Biochemist: A glutamate sits among phenylalanines and a proline on one strand of our target, a DUF6911 family protein from Burkholderiaceae. We start with a 93-residue minibinder.

Target: MNMILGGYVLNAEASRTQLHPVVNPDELKLKEYVEIFSSAEGVLAMKVDPEPDFGCVNLTMYSESGCYLLMMSDVIEDGSTNVRTLVDKDKEGGFVTFFGEPFPRRATTTNLNLIFNVFNEFLRGGAVSIDVMP

Starting binder: SEEERIELYLEWGSPSPTEDVEELEKIAEKLRGDPELRKRIKKELQIVKDAISDEKNQVRNFIVSEESFLPSFRQIRKLIRDVRKDLREYFRQ

Here is the predicted structure of the unmutated complex.
Amino acid sequence: MNMILGGYVLNAEASRTQLHPVVNPDELKLKEYVEIFSSAEGVLAMKVDPEPDFGCVNLTMYSESGCYLLMMSDVIEDGSTNVRTLVDKDKEGGFVTFFGEPFPRRATTTNLNLIFNVFNEFLRGGAVSIDVMP
Amino acid sequence: SEEERIELYLEWGSPSPTEDVEELEKIAEKLRGDPELRKRIKKELQIVKDAISDEKNQVRNFIVSEESFLPSFRQIRKLIRDVRKDLREYFRQ
């Protein structure tokens, strides 16, 4: 089982610049990649390779203007995908516009340290706590 | 190149489900070797398009609460992820 860290940064014309994929990053490399999104917009993801028949298969962060959203995908036993997100109960409810779409405000964060901690938990254990991503 | 764009898109997707569906529809038109997969994917993408439209209308009209929105939000992304996976597997062969 390998963990692949990658994604892309969005340029001014919404074209994509692919991040160099890293197989089994160490904690320092993960922190370096997360920090790119302190000022960049786009996608950071960690994937399980080969993809397991069931269980957690990837963790994806989207970044726009200092706002971040995390999604984790699980393959359930019937082969379909289940999607989990952050839920920040300390935030006000409602909706925000994110990439031109309505998103639940509580599924977003501005905390890059939280983003790093969730990716690091995923890297180390192949899953994330249901308390953090219900 | 177009091929490189498709590979990058299938690998990482988009935070916008509207963009996802539009790009996946274009990619599905290129499935020459598996007409049954093409037909199934186009049907699934139409279901996703209808779900996105319904969600946006409900939000625009203030009909949906956050509690009802989150399951819809997750369902749309689930369907899109499943379609992208099937397409990746087709092109990976």
């Amino acid at each position: 089982m390998n963990m692949i860290l990658g994604g892309y940064v969005l340029n001014a014309e919404a074209s994509r610049t692919q991040l160099h994929p890293v197989v089994n990053p160490d904690e320092l490399k993960l922190k370096e990649y997360v920090e790119i999104f302190s000022s960049a917009e786009g996608v950071l993801a960690m994937k399980v390779d080969p993809e397991p028949d069931f269980g957690c298969v990837n963790l994806t962060m989207y970044s726009e203007s200092g706002c971040y959203l995390l999604m984790m995908s699980d393959v359930i036993e019937d082969g379909s995908t289940n999607v989990r997100t952050l839920v920040d109960k300390d935030k006000e409810g409602g909706f925000v516009t994110f990439f031109g779409e309505p998103f639940p405000r509580r599924a977003t964060t501005t905390n890059l340290n939280l983003i790093f901690n969730v990716f690091n938990e995923f890297l180390r254990g192949g899953a994330v706590s249901i308390d953090v991503m219900p | 190149s177009e091929e490189e764009r498709i590979e990058l898109y299938l690998e990482w997707g988009s935070p916008s489900p509207t963009e996802d569906v539009e790009e996946l529809e274009k990619i599905a038109e290129k499935l020459r070797g598996d007409p049954e997969l093409r037909k199934r994917i186009k049907k699934e993408l139409q279901i996703v398009k209808d779900a996105i439209s319904d969600e946006k209308n409900q939000v625009r009209n203030f009909i949906v609460s956050e509690e009802s929105f989150l399951p819809s939000f997750r369902q749309i992304r689930k369907l899109i992820r499943d379609v992208r996976k099937d397409l990746r597997e087709y092109f990976r062969q």

Structural biologist: That glutamate is the target's E101. Every structure and binding change we discuss comes from prediction, with no laboratory measurement behind it.

Biochemist: What does K56→F do in the binder's third helix?

Structural biologist: The mutant is predicted to bind more weakly. The ring lies against target E101 and P102 but gives up lysine's salt bridge to E101. Backbone hydrogen bonds to target K47 and R16 also disappear, so the cost may not be local.

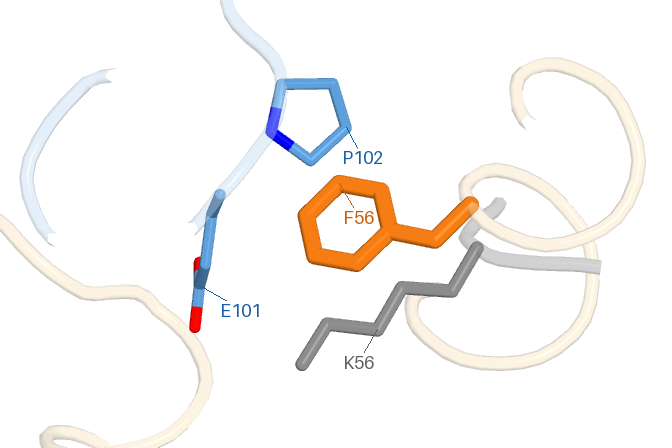
K56→F beside target E101 and P102, with the old side chain gray, the new one orange and target residues blue. In every panel, a dashed line is a polar contact in that particular model; some don't hold up in repeat predictions, and the text doesn't count them.

Biochemist: And E89→R, in the fourth helix?

Structural biologist: Predicted binding hardly moves. Neither side chain makes steady contact with the target, which probably explains why the charge reversal is tolerated.

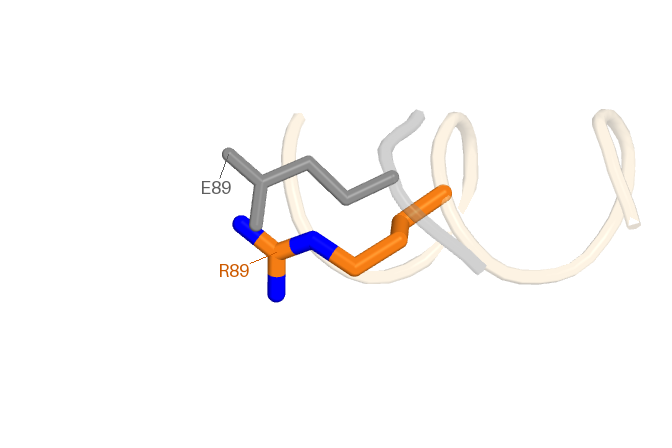
E89→R, with no target residue close enough to draw.

Biochemist: F69→Y, in the same helix?

Structural biologist: Weaker binding is predicted. Phenylalanine nestles among target F95, P102, F103 and P104. Tyrosine hydrogen-bonds to the P102 backbone but loses packing against P102 and F103, suggesting this greasy patch prefers a nonpolar ring.

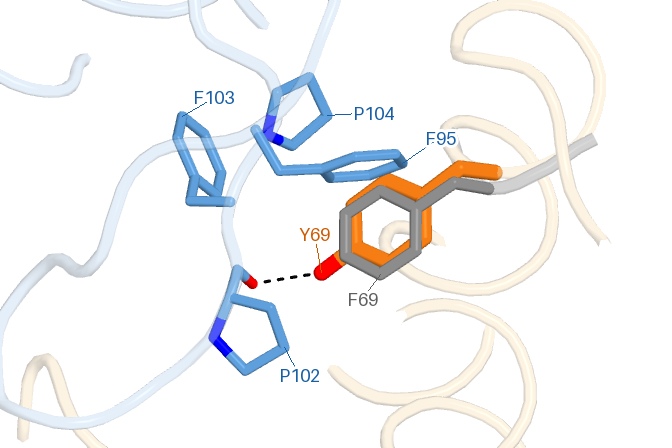
F69→Y among target F95, P102, F103 and P104.

Biochemist: What about T18→D, in the second helix?

Structural biologist: It is predicted to bind far more weakly. Threonine hydrogen-bonds to target E101, where aspartate would plausibly be repelled. The mutant has no reliable placement, so that remains an inference.

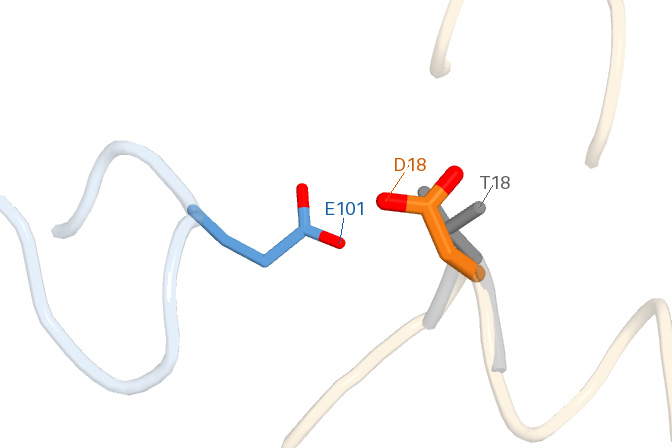
T18→D laid onto the earlier pose, near target E101.

Biochemist: Suppose we combine E11→A + T18→V.

Structural biologist: Again, predicted binding falls sharply, leaving no trustworthy pose. E11, in the first helix, forms a salt bridge with target K47 that alanine cannot make, and valine lacks threonine's hydroxyl for target E101. Either loss could be responsible.

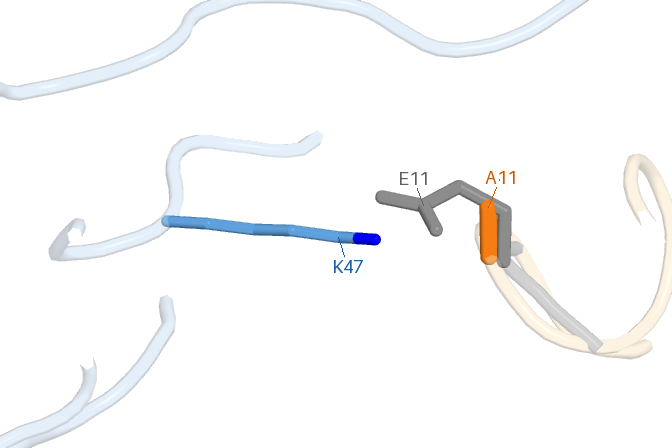
E11→A laid onto the earlier pose, near target K47.

Biochemist: Y9→L, in the first helix?

Structural biologist: This one is predicted to bind more tightly and becomes the incumbent, the design to beat. Tyrosine rests on target R16, whereas leucine has no steady partner. Binder R81 gains a hydrogen bond to target S73, but G13 loses one to R16, so the contacts offer no clear explanation.

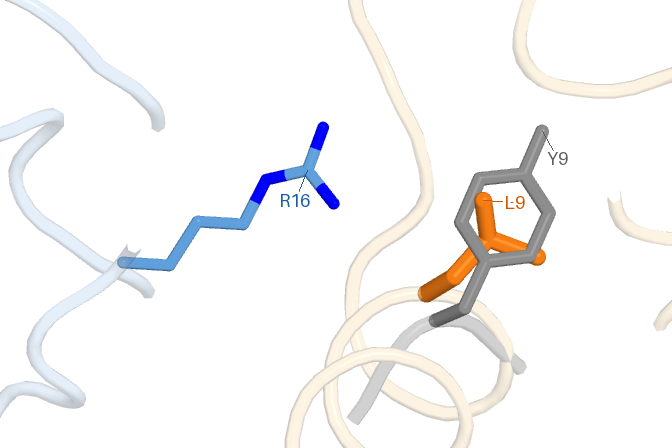
Y9→L near target R16.

Biochemist: How does K56→R compare with that incumbent?

Structural biologist: They are about level in predicted binding. Arginine preserves the salt bridge to target E101, though the packing on P102 goes. We keep lysine.

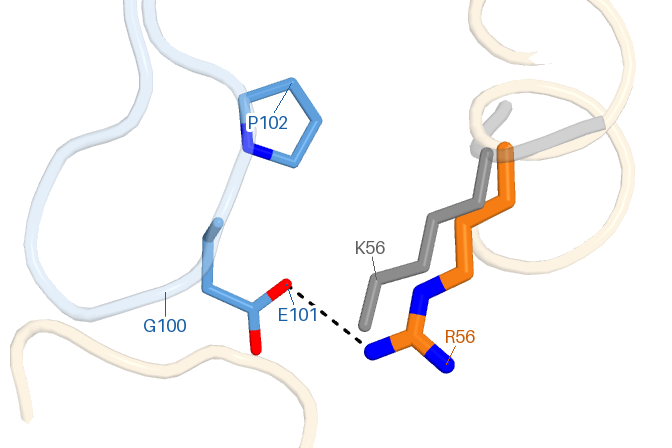
K56→R beside target G100, E101 and P102.

Biochemist: And R81→P, within the fourth helix?

Structural biologist: The prediction is essentially unchanged. Arginine's salt bridge to target E51 and hydrogen bond to S73 both vanish, and proline usually strains a helix. Those contacts appear dispensable, although the incumbent stays.

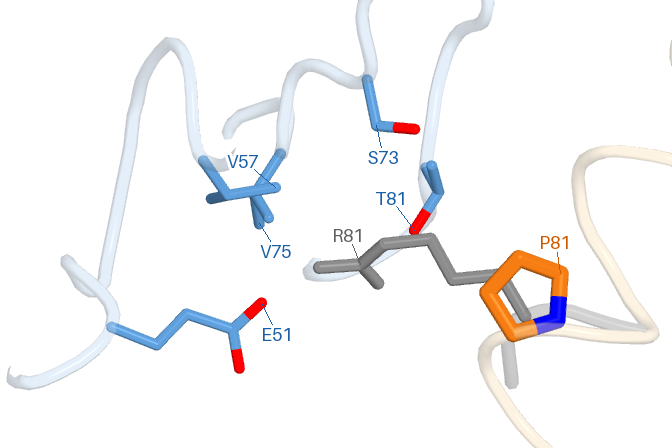
R81→P near target E51, S73 and T81.

Biochemist: What happens with the loop swaps G13→V + V64→Y?

Structural biologist: Much weaker binding is expected, and the complex has no dependable arrangement. G13 hydrogen-bonds through its backbone to target Y8, while V64 touches target F95. Either larger side chain might crowd its site, but the pair cannot tell us which.

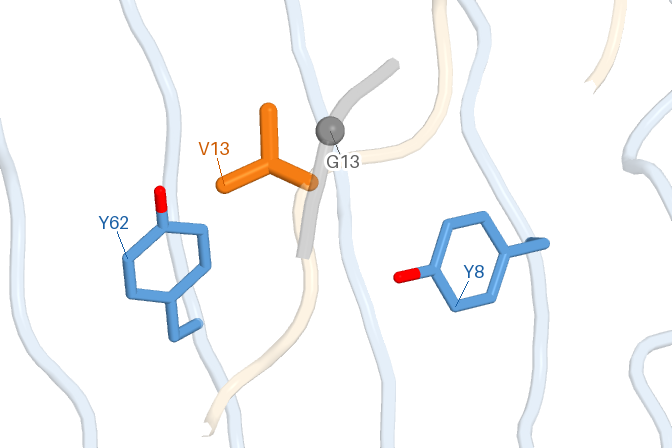
G13→V laid onto the earlier pose, near target Y8 and Y62.

Biochemist: E66→D + F73→Y, both in the fourth helix?

Structural biologist: Together they are predicted to bind more tightly, giving a new incumbent. The shorter aspartate retains the salt bridge to target R106, settles against G93, G94, F95 and P104, and hydrogen-bonds to the G94 backbone. Tyrosine stays on target F103 but leaves M71 and P104. A snugger fit at that target loop may help, though neither swap can claim the credit alone.

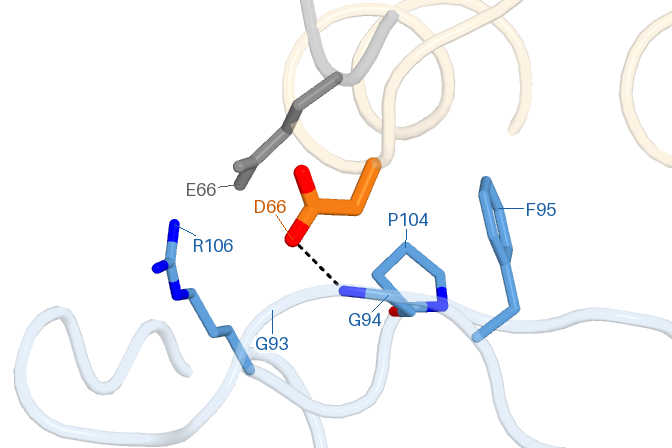
E66→D beside target G93, G94, F95, P104 and R106.

Biochemist: P17→K, at the start of the second helix?

Structural biologist: The mutant is predicted to bind much more weakly. Proline leans on target E101, whereas lysine ends up near the positive target R16. The pose shifts, and backbone hydrogen bonds to target K47 and Y8 break. Charge repulsion and lost rigidity could both contribute.

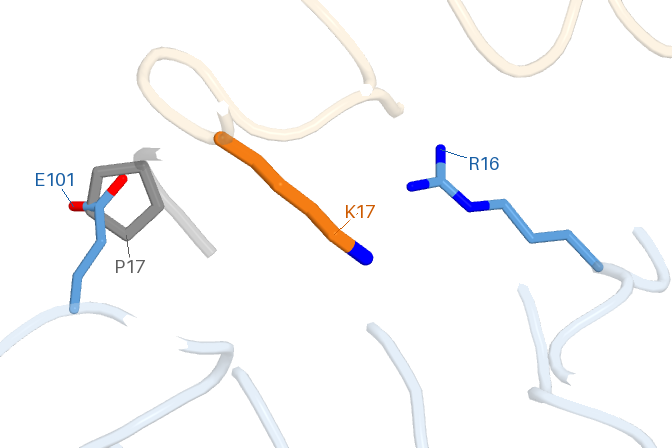
P17→K with target R16 and E101.

Biochemist: And P15→S, in the preceding loop?

Structural biologist: That also brings a large predicted loss, with no convincing pose. Proline tucks against target V43, Y62 and F99. A small, polar serine would presumably fill that hydrophobic spot poorly and loosen the loop.

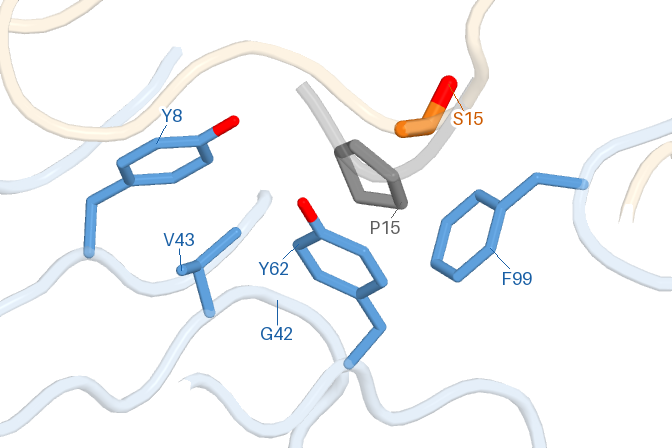
P15→S laid onto the earlier pose, near target V43, Y62 and F99.

Biochemist: S65→L, just before the fourth helix?

Structural biologist: It is predicted to bind more weakly. Serine only grazes target F95, and leucine finds no lasting contact. Neighboring binder D66 loses its hold on target G94 and F95, so the damage may be indirect.

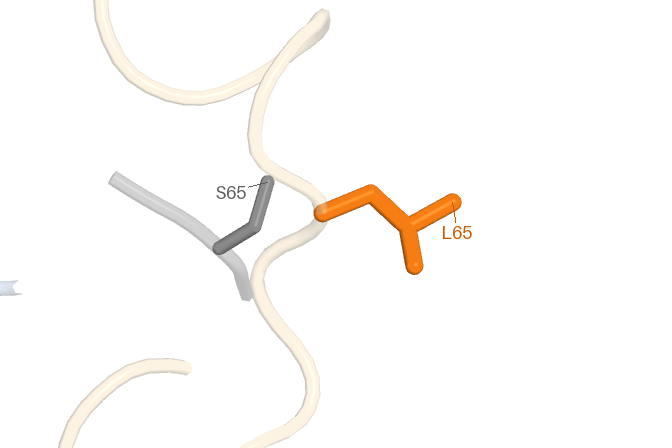
S65→L, with no target residue within drawing range.

Biochemist: What about E67→A, early in that helix?

Structural biologist: Predicted binding holds steady, and the incumbent remains. The salt bridge to target R106 goes, perhaps cheaply because binder D66 also pairs with that arginine.

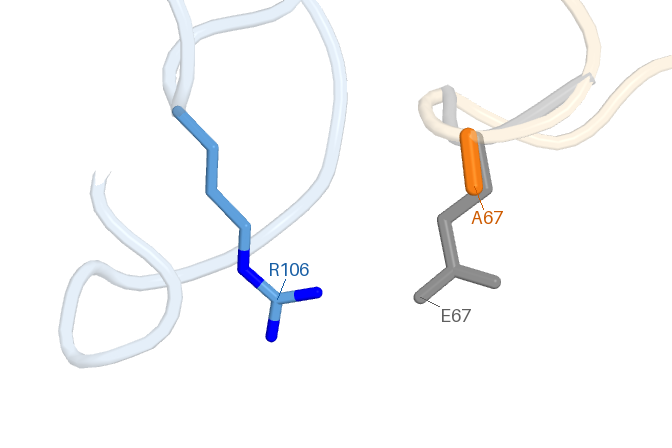
E67→A near target R106.

Biochemist: L8→M + R74→D, in the first and fourth helices?

Structural biologist: The pair is predicted to bind far more weakly. Methionine keeps leucine's contacts with target R16 and Q18. Aspartate touches target V83 and bonds to its backbone, but loses arginine's packing on R84 and hydrogen bonds to T85 and the P134 backbone. That makes R74→D the likelier culprit, without isolating it.

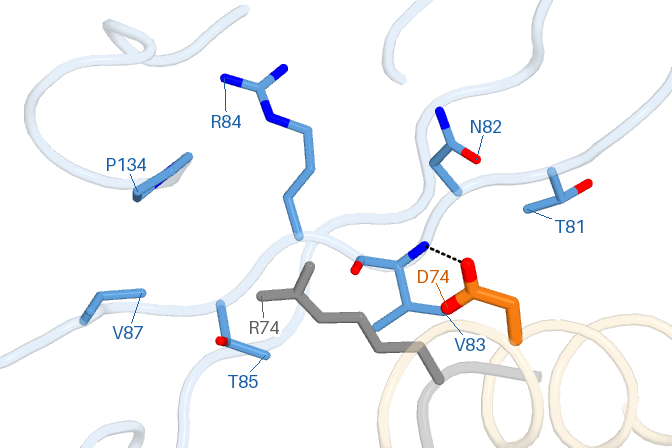
R74→D near target V83, R84, T85 and P134.

Biochemist: S16→T, in the loop between the binder's prolines?

Structural biologist: There is no appreciable predicted change. Threonine trades serine's hydrogen bond to target E101 for packing against F99 and E101, apparently an even exchange. Serine stays.

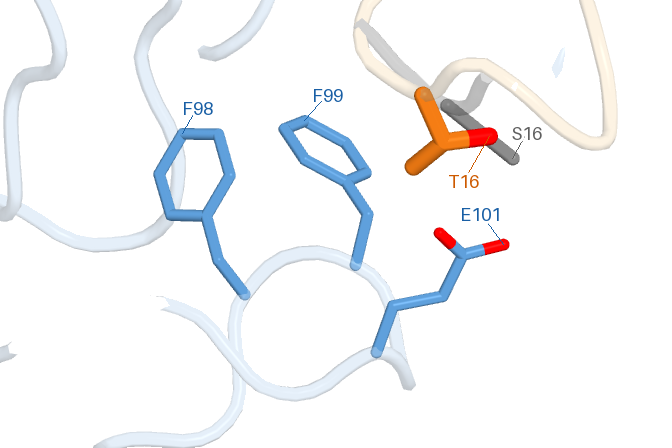
S16→T beside target F98, F99 and E101.

Biochemist: And F69→D + R81→S, along the fourth helix?

Structural biologist: Predicted binding weakens. Aspartate abandons the hydrophobic patch around target F95 and P104, while serine loses target E51 and S73. Since proline is tolerated at binder position 81 in an earlier background, I suspect the missing ring.

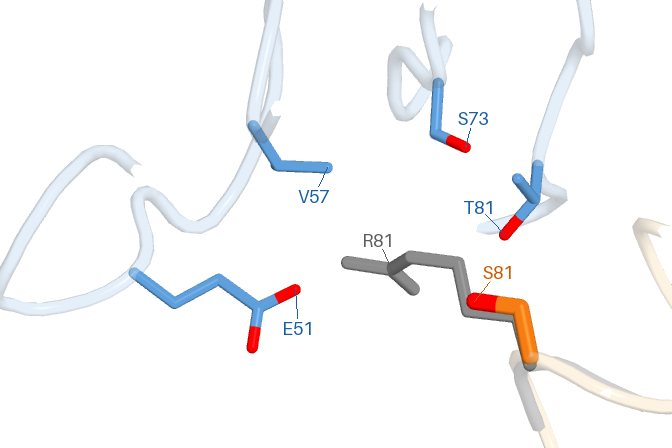
R81→S near target E51, V57, S73 and T81.

Biochemist: What does K56→F do on the present incumbent?

Structural biologist: Here it is predicted to bind more tightly, and we carry it forward. In this background lysine lies against target E101 and P102 without a salt bridge, so phenylalanine keeps the packing with no ion pair to sacrifice. That may explain the reversal from the starting design.

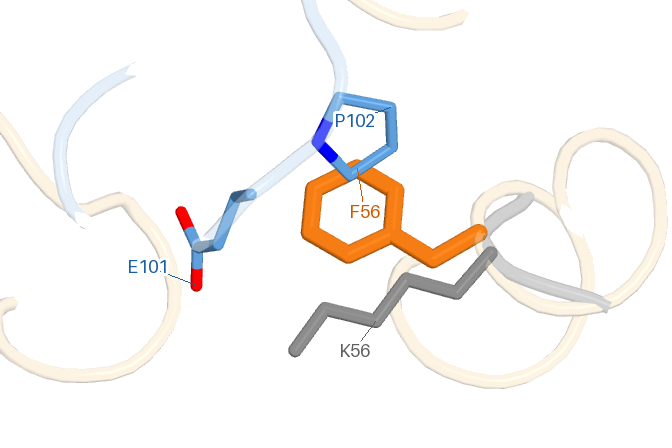
K56→F against target E101 and P102.

Biochemist: Which design comes out best overall?

Structural biologist: The one carrying Y9→L + K56→F + E66→D + F73→Y. It has a confidently modelled interface and is predicted to bind far more tightly than the start.

Final binder: SEEERIELLLEWGSPSPTEDVEELEKIAEKLRGDPELRKRIKKELQIVKDAISDEFNQVRNFIVSDESFLPSYRQIRKLIRDVRKDLREYFRQ

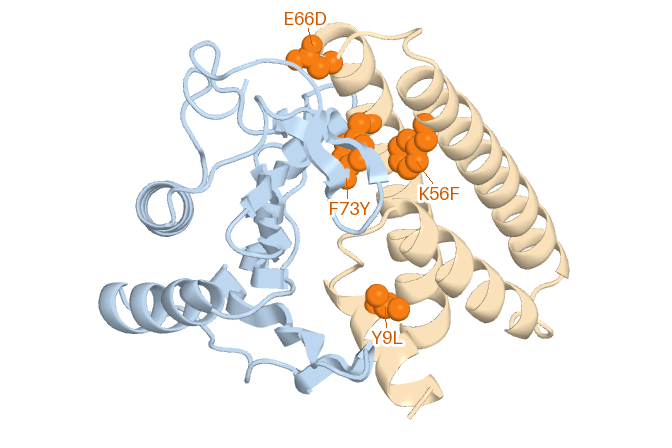
The final complex, with the target pale blue, the binder pale orange and side chains that differ from the start as orange spheres.

Biochemist: So what does this target want from a binder?

Structural biologist: The predictions favor prolines at binder positions 15 and 17, against the target's V43, Y62 and F99 patch and its E101, with threonine at 18 bonding to E101. They favor a nonpolar ring at 69 on target F95 and P104, and leucine over tyrosine at 9. Phenylalanine suits 56 only in the later background, where lysine's salt bridge is already absent.

Evidence from paired swaps supports binder D66 with Y73 and, more tentatively, keeping E11 for target K47, a compact G13 and a long R74 reaching target T85 and P134. Binder W12 packs across target G6, G7, Y8, A45 and K47 but is untested, while positions 16, 67, 81 and 89 look tolerant. The predictions argue against an acid at 18, lysine at 17, polar groups at 15 or 69, and a bulky leucine at 65.